# Binding the strand and helices of phosphopantetheine adenylyltransferase

How does a small protein hold a surface that mixes bare backbone, oily side chains and charges? Any polar group it buries gives up water and needs a new partner, and every side chain has to fit the space available. That is our problem on phosphopantetheine adenylyltransferase from Fructilactobacillus.

Here is the target: MKKVIYPGSFDPITNGHLNIIKRAAQIFDEVVVAVGNNPDKNTLFSDKERVELIKKSVFDIKNVSVTEYSGLTANFIKSQGTNLIIRGTRDSRDFVFEKEIANLNSLLDNQIETLLIFANKDYELISSSMVKEIIRFDGDVSKFVPKPVLSALKVKVKHEKNKKIY

And here is our starting minibinder, 84 residues long: MTLLEQIIKSKTLVREDGDDRVYLAVLKQGSIALAFEHNGNIGGIIIFVDPDEDLADPEVLAYFRRLKSEVTDAYLASRRRLRQ

All the structures and binding outcomes you will meet are computed, and none is measured.

At the start, the binder's fourth strand pairs with a target strand, while its first and second helices rest on neighboring surfaces. We compare each mutant with the parent sequence, meaning the best design so far.

## The first helix and the paired strands

What happens to predicted binding with Leu4Phe is that it goes down. In the binder's first helix, Leu4 lies against target Leu84 and Glu113, and its backbone hydrogen-bonds to Glu113. Phenylalanine reaches farther, adding target Thr114 and Leu115, but loses that bond. The extra contact apparently does not repay the loss.

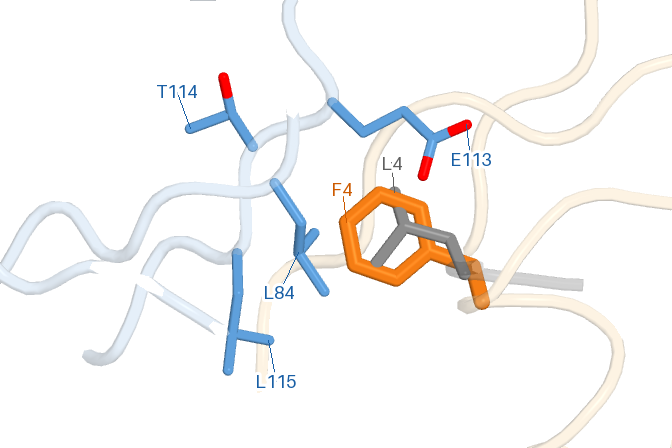
Leu4Phe, with the old side chain in gray, the new one in orange, and target Leu84, Glu113, Thr114 and Leu115 in blue. The close-ups each come from a single predicted structure, whose polar contacts are dashed; some don't hold up in repeat predictions, and the text doesn't count them.

As for Ile45Ala/Tyr63Arg, this mutant is predicted to bind far more tightly. On the fourth strand, alanine gives up isoleucine's contact with target Leu115 but keeps the backbone hydrogen bonds to Thr114 and Leu116. On the second helix, Tyr63 leans on target Arg93, whereas arginine only grazes Asp91. Less crowding between the strands may help, but we cannot divide the credit. Both changes enter the parent sequence.

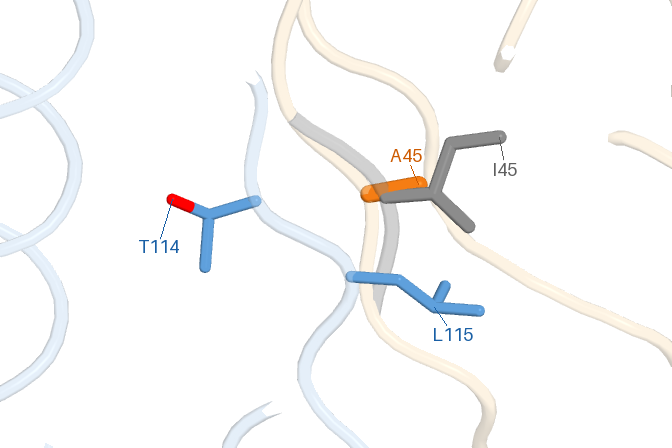
Ile45Ala beside target Thr114 and Leu115.

Gln29Met/Phe48Trp is expected to weaken binding greatly. The binder's loop residue Gln29 touches target Gln26 and Ile27, and methionine keeps only Gln26. On the fourth strand, either ring at position 48 meets target Phe118. Farther off, binder Arg66 loses its salt bridge to target Asp91. Either change could be responsible, and we keep neither.

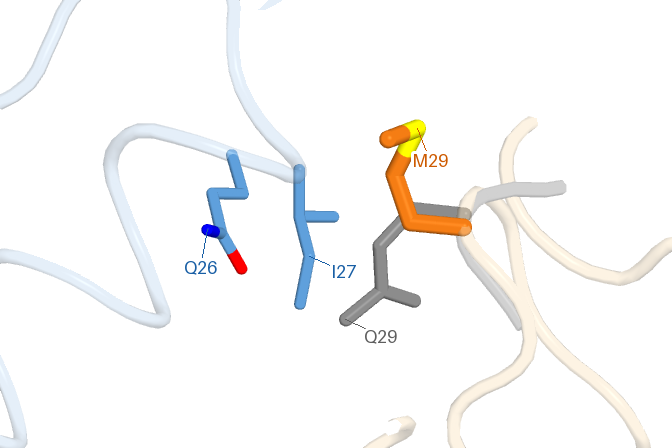
Gln29Met beside target Gln26 and Ile27.

With Leu4Tyr, predicted binding goes down sharply. Tyrosine touches target Glu113 and Leu115 but loses leucine's contact with Leu84. The binder shifts, and the backbones of its residues 3 and 4 both let go of target Glu113. Taken with phenylalanine, this suggests that an aromatic ring here unseats the start of the helix.

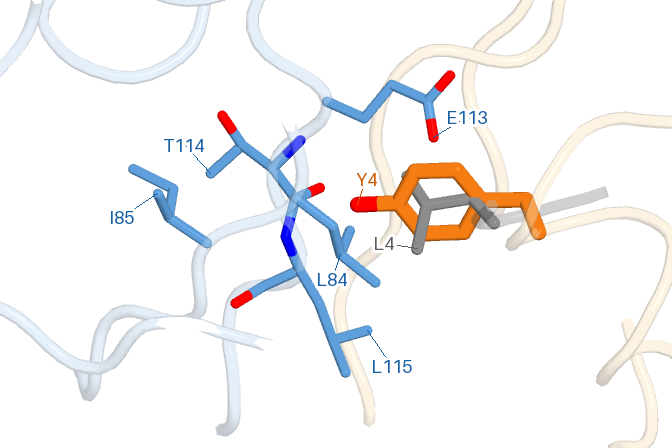
Leu4Tyr among target Leu84, Ile85, Glu113, Thr114 and Leu115.

## The second helix

Turning to Leu82His, we have a mutant predicted to bind about as well as the parent sequence. Leucine rests on target Asn105, while histidine hydrogen-bonds to Asp109. Binder Arg79 meanwhile loses its salt bridge to that same aspartate, so gain and loss may cancel. Leucine stays.

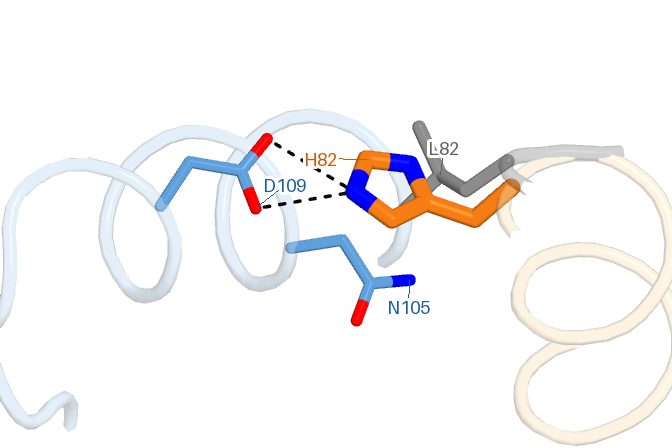
Leu82His near target Asn105 and Asp109.

Tyr75Trp is expected to leave binding about as it is. Both rings lie against target Ile101, and tryptophan replaces packing against Asn105 with a hydrogen bond to it. Either aromatic seems to serve, and we keep tyrosine.

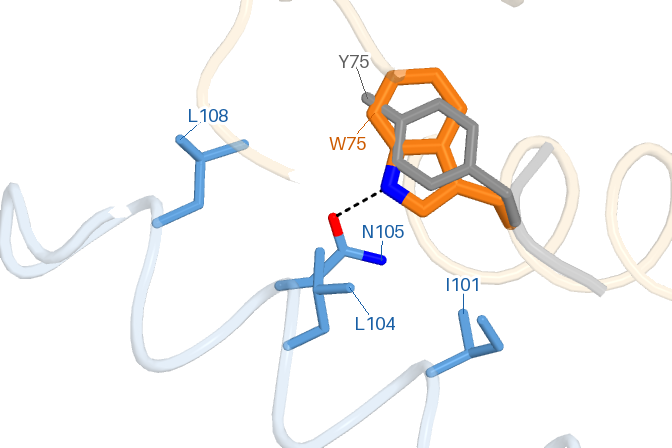
Tyr75Trp among target Ile101, Leu104, Asn105 and Leu108.

## Side chains of the fourth strand

What happens with Ala45Ser is that modelled binding goes down. The backbone bonds to target Thr114 and Leu116 persist, so the local contacts do not explain the drop. Perhaps the hydroxyl sheds water without finding a partner. Alanine stays.

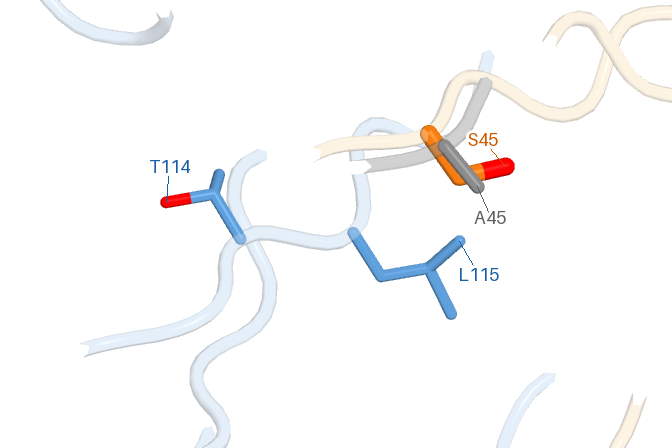
Ala45Ser beside target Thr114 and Leu115.

As for Ile46Ala, it is predicted to bind more tightly. Isoleucine touches target Leu116 and Phe118, and alanine only Phe118. Elsewhere, binder Arg63 gains a salt bridge to target Glu124, while the second helix loses contacts with target Phe97 and Ile101. Removing bulk may let the binder settle differently. Ala46 joins the parent sequence.

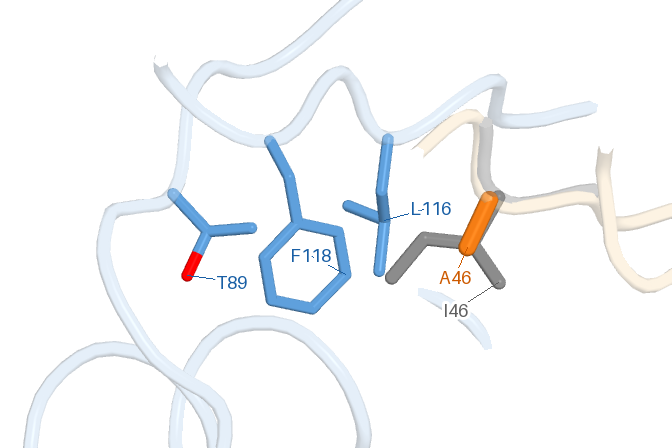
Ile46Ala near target Thr89, Leu116 and Phe118.

## Charged and polar contacts along the second helix

Arg79Glu is expected to improve binding. Arginine hydrogen-bonds to target Asn105, whereas glutamate forms a salt bridge with Lys99. An acid plausibly suits the neighborhood of that lysine better than another positive charge does. Other contacts move too, with binder Phe36 trading target Leu104 for Phe95, so the bridge may be only part of the story. We carry Glu79 forward.

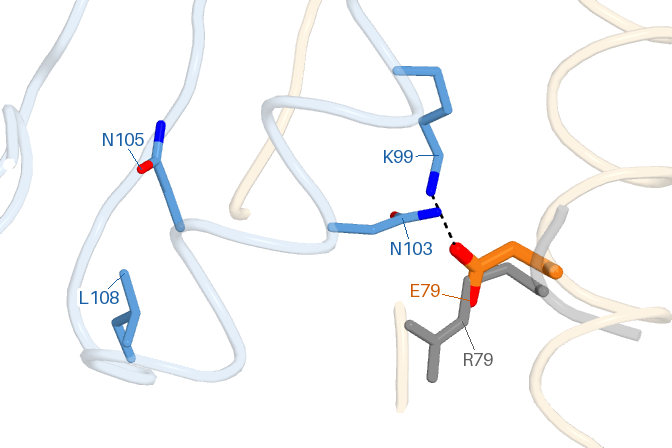
Arg79Glu among target Lys99, Asn103, Asn105 and Leu108.

With Glu59Asp, predicted binding more or less stays put. The shorter acid no longer lies along target Lys121 but keeps the salt bridge to it, which suggests that length matters little while the charges pair. Glutamate remains.

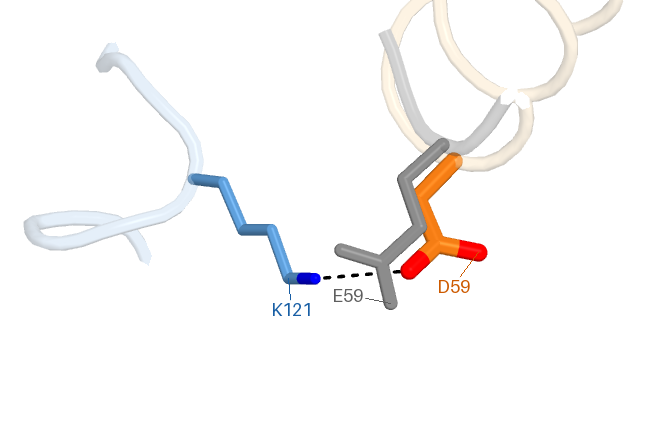
Glu59Asp beside target Lys121.

In the case of Thr2His/Leu82Thr, the mutant is predicted to bind more loosely. In the binder's opening loop, either residue at position 2 touches target Glu113. At position 82, threonine swaps leucine's packing against target Asn103 for a hydrogen bond, while binder Ser78 loses its own bond to Asn103. The new bond may merely displace an old one, though we cannot rule out the histidine. Neither change is kept.

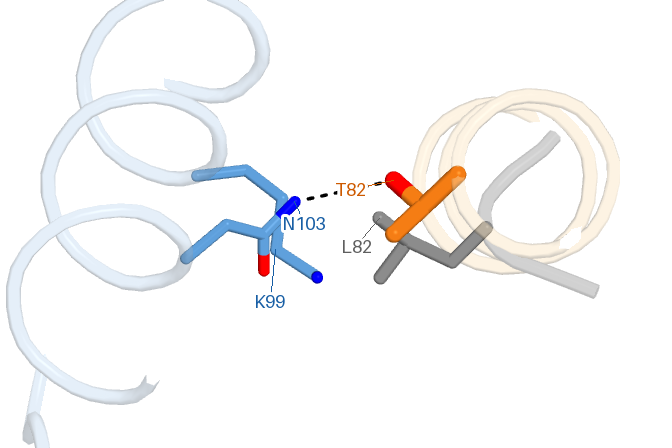
Leu82Thr near target Lys99 and Asn103.

## The hydrophobic face and its rim

Phe36Tyr/Ile47Phe is expected to weaken binding severely. In the parent sequence, Phe36 on the third strand meets target Phe95. Ile47 on the fourth nestles against target Leu115 and Ile117, with backbone bonds to Leu116 and Phe118. The mutant cannot be placed reliably on the target, so we have no new contacts to read. A buried hydroxyl or an oversized ring is only a guess, and both changes are dropped.

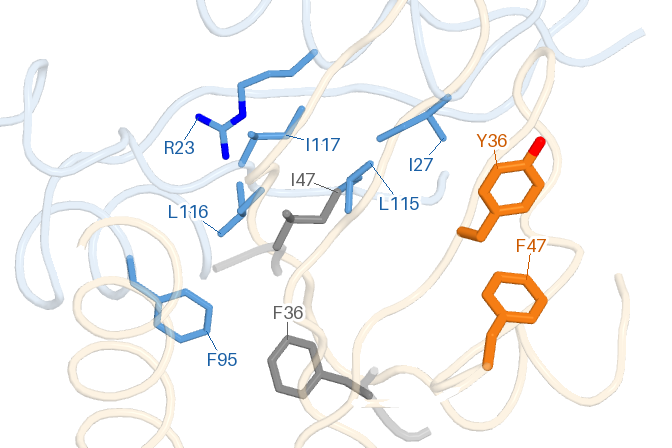
Phe36Tyr/Ile47Phe laid onto the parent's pose, with target Arg23, Ile27, Phe95, Leu115, Leu116 and Ile117.

What happens with Ile7Tyr/Glu53Arg is that predicted binding falls steeply. In the first helix, tyrosine keeps isoleucine's contacts with target Lys2 and Phe28 but loses Ile27. The binder's loop residue Glu53 only brushes target Asn120, whereas arginine bonds to the Ala119 backbone and pairs with Glu124. Yet the binder shifts, and its fourth strand loses packing against target Ile117 and Phe118. Those central losses probably outweigh the gains, whichever change causes them.

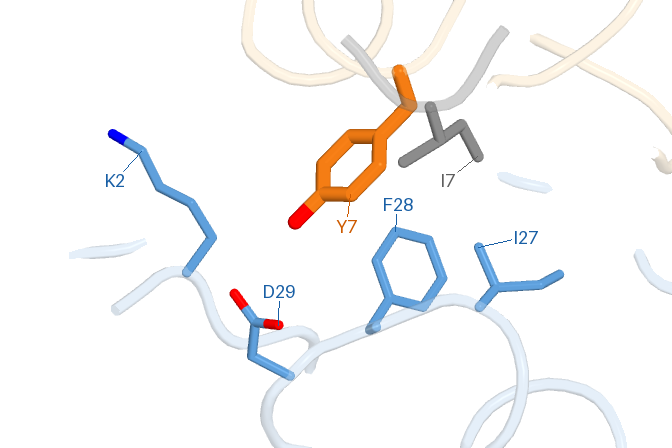
Ile7Tyr among target Lys2, Ile27, Phe28 and Asp29.

As for Leu67Ile, it is predicted to bind much like the parent sequence. Both isomers reach target Phe118 from the second helix, so the position of the branch seems unimportant. We keep leucine.

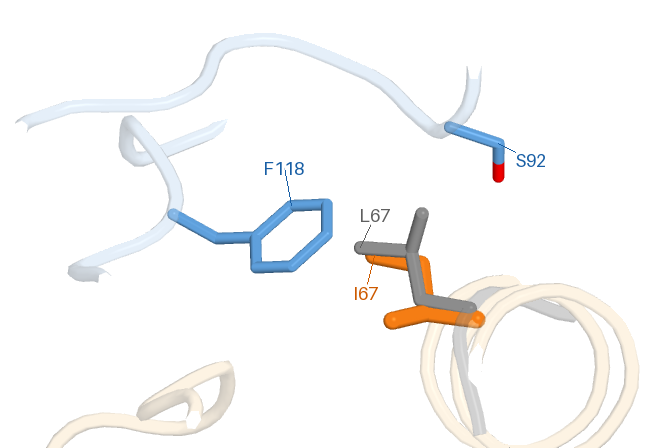
Leu67Ile near target Ser92 and Phe118.

Ala45Gln is expected to weaken binding greatly. The backbone bonds to target Thr114 and Leu116 survive, and binder Leu3 loses touch with target Lys2, which hardly explains so large a drop. Together with serine, glutamine suggests that this position tolerates polar side chains poorly, especially a long one.

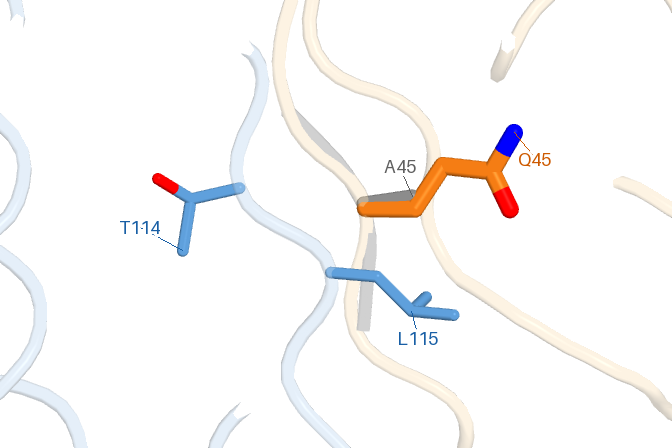
Ala45Gln beside target Thr114 and Leu115.

## The whole interface

Our best design carries Ile45Ala/Ile46Ala/Tyr63Arg/Arg79Glu. It is predicted to bind far better than the start, and its interface is modelled with confidence.

Here is its sequence: MTLLEQIIKSKTLVREDGDDRVYLAVLKQGSIALAFEHNGNIGGAAIFVDPDEDLADPEVLARFRRLKSEVTDAYLASERRLRQ

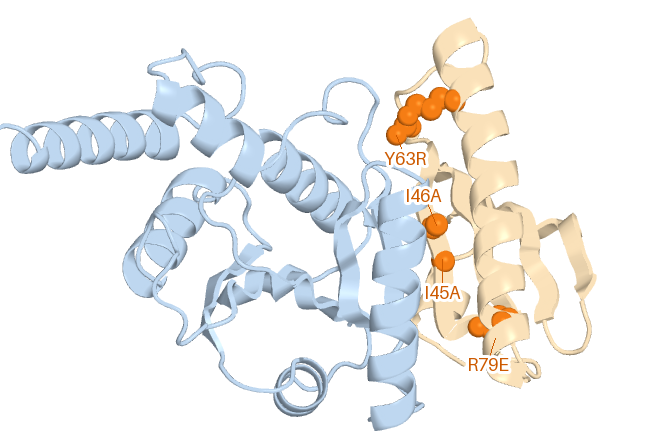
The final complex, with the target in pale blue, the binder in pale orange, and the Ile45Ala/Ile46Ala/Tyr63Arg/Arg79Glu side chains as orange spheres.

So what does this target want? The predictions favor a strand whose backbone, at binder positions 43, 45 and 47, pairs with target Thr114, Leu116 and Phe118, with small, nonpolar alanines at 45 and 46. Around it they favor hydrophobic cover. Binder Ile47 lies on target Leu115 and Ile117, binder Phe48 and Leu67 on target Phe118, and binder Phe36 and Tyr75 on target Phe95. In the first helix, aliphatic Leu3, Leu4 and Ile7 cover target Leu84, Ile27 and Phe28 while the backbone bonds to Glu113.

At the rim, the favored design matches charges. Binder acids at 50, 59 and 79 face target Arg23, Lys121 and Lys99, and binder arginines at 63 and 81 face target Glu124 and Glu100. Of these, only Glu79 has its benefit isolated by a single change.

The predictions argue against aromatic rings at binder position 4 and polar side chains at 45. Rings at 7 and 47 also deserve caution, though each appears only alongside another change. Above all, be wary of a new contact that comes at the price of a backbone hydrogen bond or of the packing around the paired strands.